User: The target is the sigma 54 modulation protein/ribosomal protein S30EA from Nitrososphaerota, or possibly one domain of it: MSEKIPLYIIGLSKDEPASEILMSKFGDALEKVQQVLSDIIEAKISVKSQNPEGSRTHYDVTATVKTSKRQLVYTESGWDILKICDQLIKKLEREMPKHDDNRQRESIRKRKD

The starting design is a 91-residue minibinder: HLSHEEEERLKEEVIRKAEEVHRKMQEVVRKMKESGDPEYEYMKKRTERYIAFLEQFRADNTELSNLREYLKAARRALREIRRLLEEFENQ

In silico complex, binder last:
Amino acid sequence: MSEKIPLYIIGLSKDEPASEILMSKFGDALEKVQQVLSDIIEAKISVKSQNPEGSRTHYDVTATVKTSKRQLVYTESGWDILKICDQLIKKLEREMPKHDDNRQRESIRKRKD
Amino acid sequence: HLSHEEEERLKEEVIRKAEEVHRKMQEVVRKMKESGDPEYEYMKKRTERYIAFLEQFRADNTELSNLREYLKAARRALREIRRLLEEFENQ
């Protein structure tokens, strides 16, 4: 059983297909990242939707992830909510690279020292 | 590691299942109208958004895993709409 990080969607009703997809995909990414960043308190996704001429929905999406120390903010826009979500997830997952990068840098410093 | 032909076959299967879900959603919406359910207009628009969303996924050649996520979301929406109609008809 995984502990659920509170995830809020603002700017879309729960009945929108975009809302369902964001909750599912970004929520799963948060649980993965929490294994490394254990101090995640909550996350919020703010969505602005526009249906200009041509009826296709344009999304402006901001993901905010609150931790005990700081607030991580990522913004993406586009016409494909799944691509937007994947882009936001990629940005969030970059907070995880410290495992390999830190070890590699630490090893180099110790050798020089 | 699916071949291109196997992946395309699976995508077509998921799309057919999603279109079946859409047809079922449309049937429930029609029943809402016939029953005088006040949620009719809202659920009609919701169903139209789901249909348009899949059309966009097809145009974007969306990956199989994302099509499966959509199918899951559409099935959840259908269950919710059915529950709402049943509650209205039982009052």
């Amino acid at each position: 059983m995984s502990e659920k990080i509170p995830l809020y969607i603002i700017g879309l009703s729960k009945d929108e297909p975009a809302s369902e997809i964001l909750m599912s995909k970004f929520g799963d990414a948060l649980e993965k990242v929490q294994q490394v960043l254990s101090d995640i308190i909550e996350a919020k996704i703010s969505v602005k939707s526009q249906n200009p001429e041509g009826s296709r929905t344009h999304y402006d999406v901001t993901a905010t992830v609150k931790t005990s120390k700081r607030q991580l903010v990522y913004t993406e826009s586009g016409w494909d909510i799944l691509k937007i979500c994947d882009q936001l997830i990629k940005k969030l997952e970059r907070e995880m690279p410290k495992h390999d990068d830190n070890r590699q840098r630490e090893s180099i410093r110790k050798r020089k020292d | 590691h699916l071949s291109h032909e196997e992946e395309e076959r699976l995508k077509e299967e998921v799309i057919r299942k999603a279109e079946e879900v859409h047809r079922k959603m449309q049937e429930v919406v029609r029943k809402m109208k016939e029953s005088g359910d006040p949620e009719y207009e809202y659920m009609k628009k919701r169903t139209e958004r789901y249909i348009a969303f899949l059309e966009q996924f097809r145009a974007d050649n969306t990956e199989l895993s994302n099509l499966r996520e959509y199918l899951k979301a559409a099935r959840r929406a259908l269950r919710e709409i059915r529950r709402l109609l049943e509650e209205f008809e039982n009052q």

Where do they meet?

Expert: The binder's second and third helices cover a nonpolar patch formed by target Pro17, Ala18, Ile21, Ile81 and Leu82. Charged target residues surround it, including Asp15, Glu16, Glu20 and Arg56. All structures here are models, and the effects on binding are computed from them, not measured.

User: What happens with phenylalanine in place of the binder's Asn66?

Expert: Predicted binding is much weaker, so the starting design remains the baseline. Asn66, on the third helix, rests against target Leu82. With phenylalanine there is no reliable model of the complex, perhaps because the ring is too bulky for this spot.

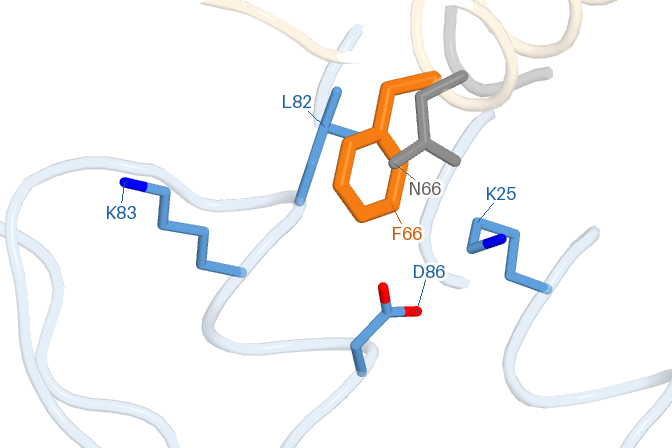
Phenylalanine (orange) in place of binder Asn66 (gray), with target Lys25, Leu82, Lys83 and Asp86 in blue. Dashes in these pictures mark polar contacts in a single prediction; the description keeps to bonds found in a majority of the models.

User: And asparagine in place of Asp60?

Expert: The predicted effect is large and positive, and this design becomes the baseline. Asp60, on the binder's second helix, forms a salt bridge with target Arg56. Asparagine hydrogen-bonds to that arginine and also lies against target Asp80. A neutral amide probably suits a position between opposite charges, since it can engage one without repelling the other.

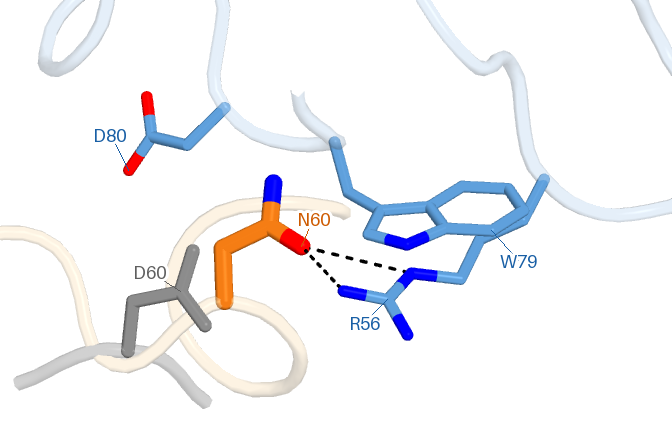
Asparagine in place of binder Asp60, with target Arg56, Trp79 and Asp80.

User: What about arginine in place of Tyr70?

Expert: The calculation strongly disfavors it, and tyrosine stays. This third-helix ring contacts target Ile21, whereas the arginine design has no dependable placement. Putting a charge against a nonpolar surface is a likely cause.

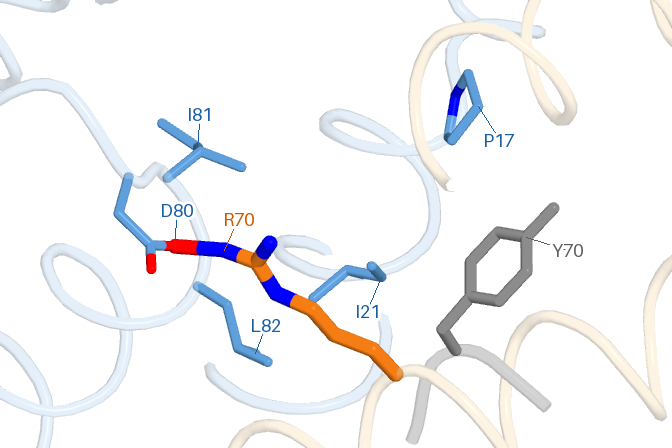
Arginine in place of binder Tyr70, with target Pro17, Ile21, Ile81 and Leu82.

User: How does arginine in place of Tyr42 fare?

Expert: Predicted binding is stronger, and the replacement joins Asn60 in the baseline. Both side chains touch target Asp15 from the second helix, but arginine adds a salt bridge, which plausibly outweighs its closeness to the target's positive Lys14.

Other contacts shift too. Binder Phe53 trades target Ala18 for Ile21, binder Arg49 loses a salt bridge to target Asp15, and binder Tyr50 loses a hydrogen bond to target Glu20.

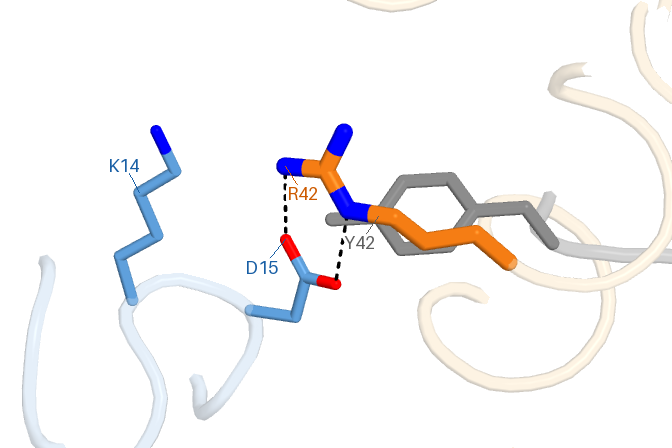
Arginine in place of binder Tyr42, with target Lys14 and Asp15.

User: Suppose there is glutamate in place of Arg42, with isoleucine in place of Arg46?

Expert: That design is inferior by the score, so both arginines stay. Binder Glu42 gives up the salt bridge and sets a negative charge beside target Asp15. One helical turn along, Ile46 still touches that aspartate, as arginine does. Repulsion is a reasonable explanation, although neither replacement is tested alone.

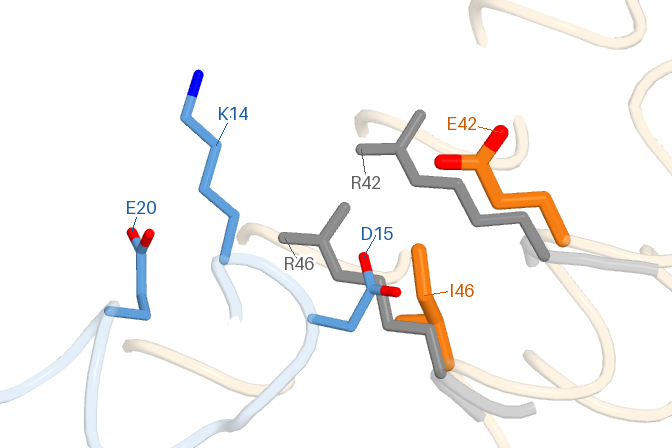
Glutamate and isoleucine in place of binder Arg42 and Arg46, with target Lys14, Asp15 and Glu20.

User: What does lysine in place of Arg76 do?

Expert: Predicted binding is essentially unchanged, and the baseline stands. Either side chain reaches from the third helix to lie against target Glu20 and form a salt bridge, suggesting that either positive group serves. Binder Phe53 also regains contact with target Ala18, without evident benefit.

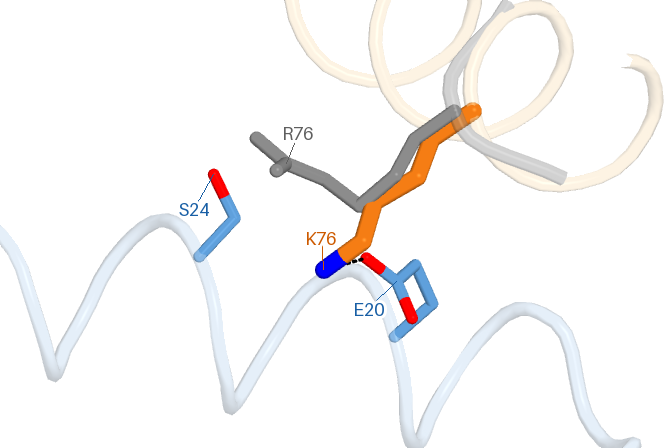
Lysine in place of binder Arg76, with target Glu20 and Ser24.

User: And leucine in place of Phe57, together with lysine in place of Arg76?

Expert: This pair is computed to be favorable, and both enter the baseline. Binder Lys76 keeps the bridge to target Glu20, while Leu57, on the second helix, keeps the contact with target Leu82. Nearby, binder Phe53 leaves target Ile21 for Ala18 and Leu82, and binder Gln56 gains a hydrogen bond to target Tyr59. Binder Glu80 also no longer sits near the like charge of target Glu20.

Since lysine alone is neutral, the gain appears to need leucine, whose smaller side chain may let its neighbors settle better.

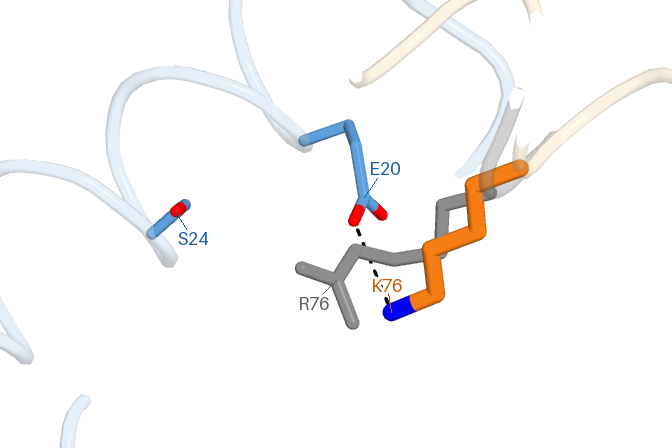
Lysine in place of binder Arg76 in the paired design, with target Glu20 and Ser24.

User: What about tyrosine in place of Arg49?

Expert: The design is about level by the score and is not carried forward. Arg49, on the binder's second helix, touches target Glu16 and pairs with its charge. Tyrosine lies against target Asp15 and Glu16, and binder Tyr70 picks up target Pro17. Either the added contact compensates, or the salt bridge contributes little.

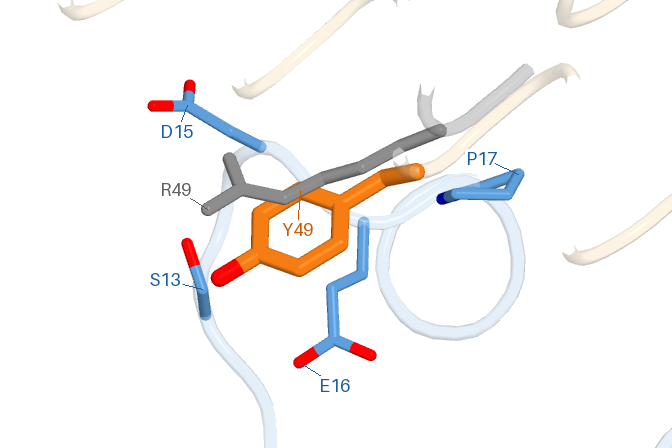
Tyrosine in place of binder Arg49, with target Ser13, Asp15, Glu16 and Pro17.

User: How about lysine in place of Arg49, plus arginine in place of Tyr70?

Expert: The predicted effect is strongly negative, and neither is kept. The baseline residues touch target Glu16 and Ile21, respectively, but the new contacts are too uncertain to describe. Binder Arg70 is similarly damaging alone, so it could account for the loss without any harm from lysine.

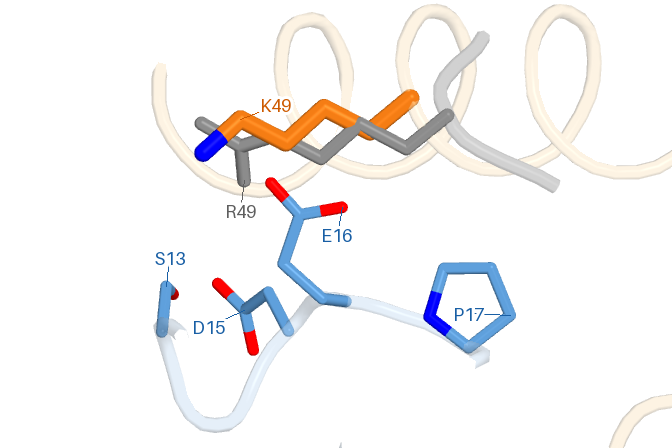
Lysine in place of binder Arg49, overlaid on the baseline's pose, with target Asp15, Glu16 and Pro17.

User: What happens with methionine in place of Ala73?

Expert: Predicted binding is far weaker, so alanine stays. Its methyl group, on the third helix, fits against target Glu20 and Ile21. The methionine design has no trustworthy bound arrangement, and a plausible reading is that the chains approach too closely here for a long side chain.

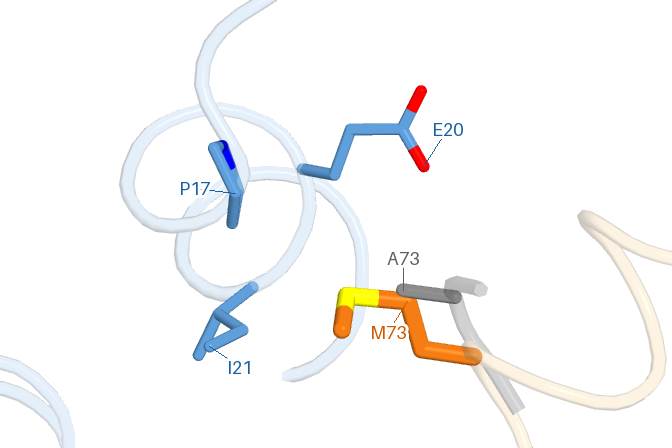
Methionine in place of binder Ala73, with target Pro17, Glu20 and Ile21.

User: And methionine in place of Leu10, with glutamine in place of Arg49?

Expert: The calculation shows no real preference, leaving the baseline as it is. Position 10, on the binder's first helix, makes no consistent target contact with either residue. Binder Gln49 loses the salt bridge and only grazes target Asp15, Glu16 and Pro17, which suggests that this bridge is dispensable.

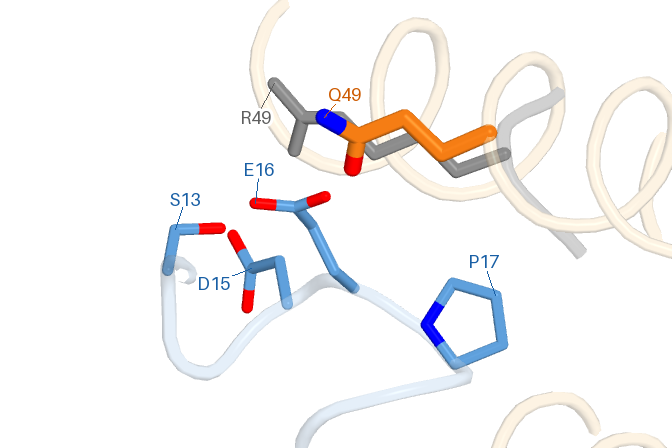
Glutamine in place of binder Arg49, with target Ser13, Asp15, Glu16 and Pro17.

User: What about tryptophan in place of Tyr50 and histidine in place of Asn66?

Expert: The design is far inferior by the score and is set aside. In the baseline, binder Tyr50 rests on target Pro17 from the second helix. Binder Asn66 now hydrogen-bonds to target Lys25 and Asp86 as well as touching Leu82. Both replacements add bulk and might disturb these fits, but the complex is not modelled reliably, and neither can be singled out.

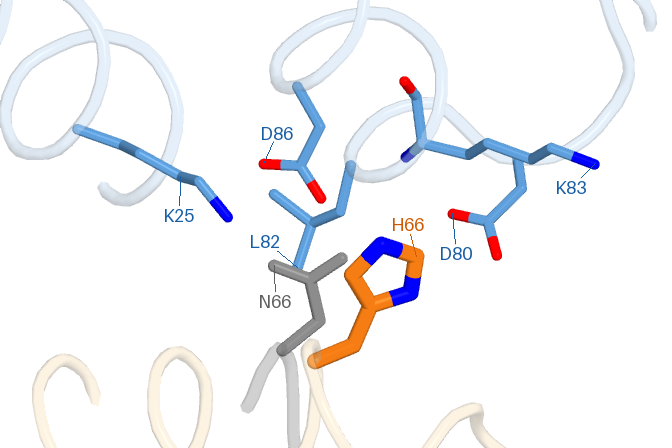
Histidine in place of binder Asn66, with target Lys25, Leu82 and Asp86.

User: How does valine in place of Arg49 compare?

Expert: Its predicted effect is about neutral, and arginine remains. Valine touches target Glu16 without a salt bridge. Binder Tyr70 gains target Pro17, while binder Arg42 and Glu80 approach like charges on target Lys14 and Glu20, respectively. Position 49 again seems not to need a charge.

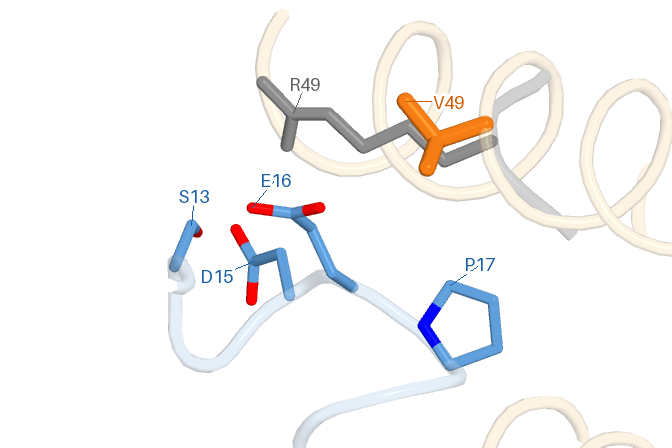
Valine in place of binder Arg49, with target Ser13, Asp15, Glu16 and Pro17.

User: Suppose there is proline in place of Arg46, with isoleucine in place of Tyr50?

Expert: That is computed to be highly unfavorable, and the baseline holds. Binder Pro46 still meets target Asp15, but binder Ile50 scarcely reaches target Pro17, and the hydrogen bond from binder Gln56 to target Tyr59 disappears. Proline may distort the second helix, and isoleucine lacks tyrosine's broad face. Either or both could be responsible.

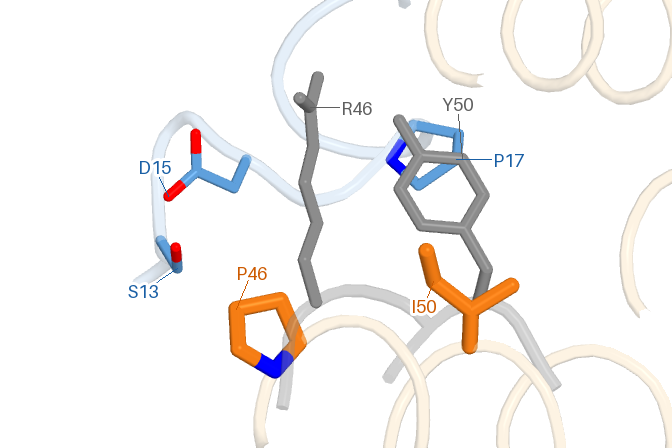
Proline and isoleucine in place of binder Arg46 and Tyr50, with the old binder overlaid on the new pose beside target Ser13, Asp15 and Pro17.

User: And methionine in place of Tyr50, with aspartate in place of Asn66?

Expert: Predicted binding is much weaker, so neither is adopted. No clear bound arrangement emerges. Methionine removes the ring that covers target Pro17, while aspartate loses the amide's hydrogen-bond donor and would bring a negative charge near target Asp86. Both are possible causes.

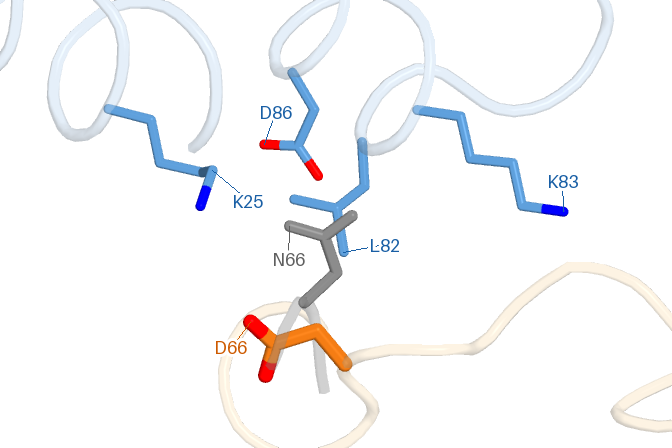
Aspartate in place of binder Asn66, with target Lys25, Leu82, Lys83 and Asp86.

User: What about methionine in place of Arg49 and leucine in place of Tyr50?

Expert: The pair is heavily disfavored by the calculation and is dropped. The baseline residues contact target Glu16 and Pro17, but this design cannot be positioned with confidence. Because binder position 49 tolerates several other residues, suspicion falls on losing Tyr50, though that replacement is not isolated.

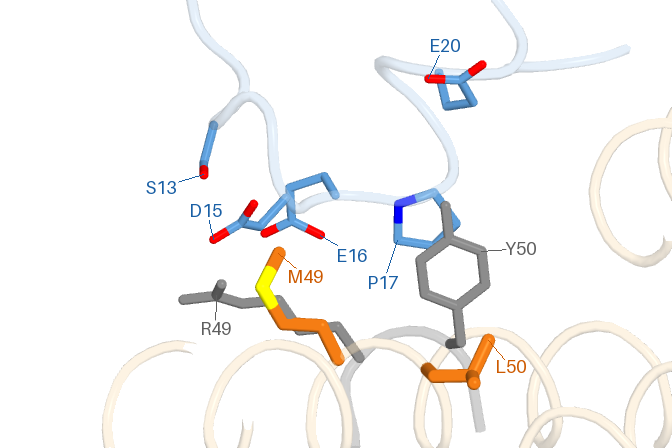
Methionine and leucine in place of binder Arg49 and Tyr50, overlaid on the baseline's pose, with target Glu16, Pro17 and Glu20.

User: How do leucine in place of Glu69 and serine in place of Ala73 fare?

Expert: Together they have a large negative predicted effect, and the baseline is retained. On the binder's third helix, Leu69 keeps glutamate's contact with target Lys25 and adds Ile21. Binder Ser73 only brushes target Pro17 and Ile21, whereas alanine sits against Glu20 and Ile21.

Despite some new contacts elsewhere, binder Phe53 loses target Ala18 and Ile81, and binder Arg49 loses its salt bridge. The pair may shift the binder on the nonpolar patch.

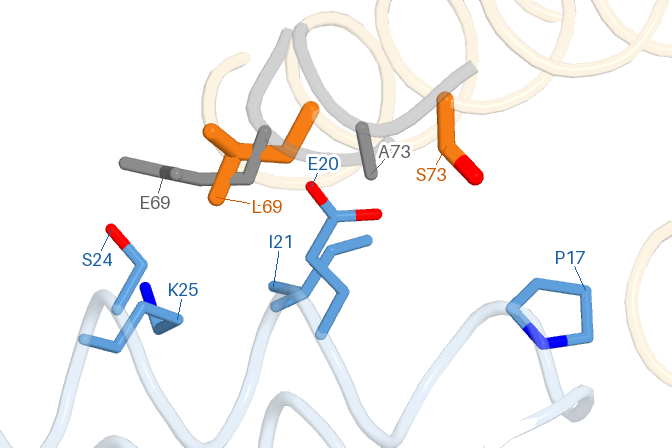
Leucine and serine in place of binder Glu69 and Ala73, with target Pro17, Glu20, Ile21 and Lys25.

User: Which design is best overall?

Expert: The one carrying Arg42, Leu57, Asn60 and Lys76, which is far superior to the start by the score and has a confidently modelled interface: HLSHEEEERLKEEVIRKAEEVHRKMQEVVRKMKESGDPEYERMKKRTERYIAFLEQLRANNTELSNLREYLKAARKALREIRRLLEEFENQ

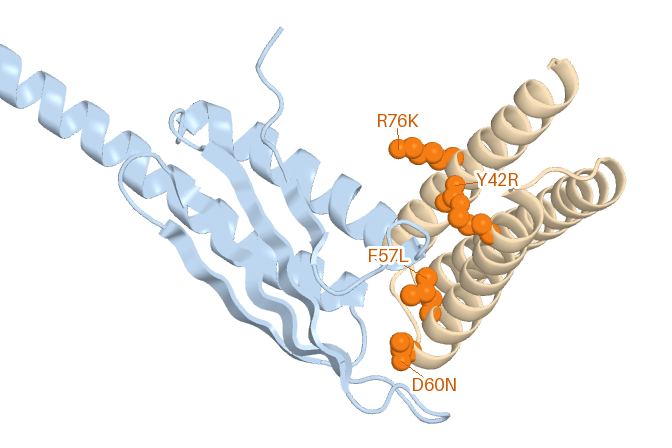
The whole final complex, with the target pale blue, the binder pale orange and side chains that differ from the start as orange spheres.

User: So what does this target want from a binder?

Expert: The predictions favor a closely fitted nonpolar center, with binder Tyr50, Phe53, Leu57, Tyr70 and the small Ala73 covering target Pro17, Ala18, Ile21, Ile81 and Leu82. Around it, they favor positive side chains at binder positions 42 and 76, facing target Asp15 and Glu20. Neutral amides appear to suit places where target charges are mixed: binder Asn60 by target Arg56 and Asp80, and binder Asn66 by target Lys25 and Asp86. Binder position 49 accepts varied chemistry.

The calculation argues against phenylalanine at binder position 66, arginine at 70 and methionine at 73. It also disfavors every design that replaces Tyr50, and those with glutamate at 42, proline at 46 or serine at 73, although these cautions rest on paired replacements.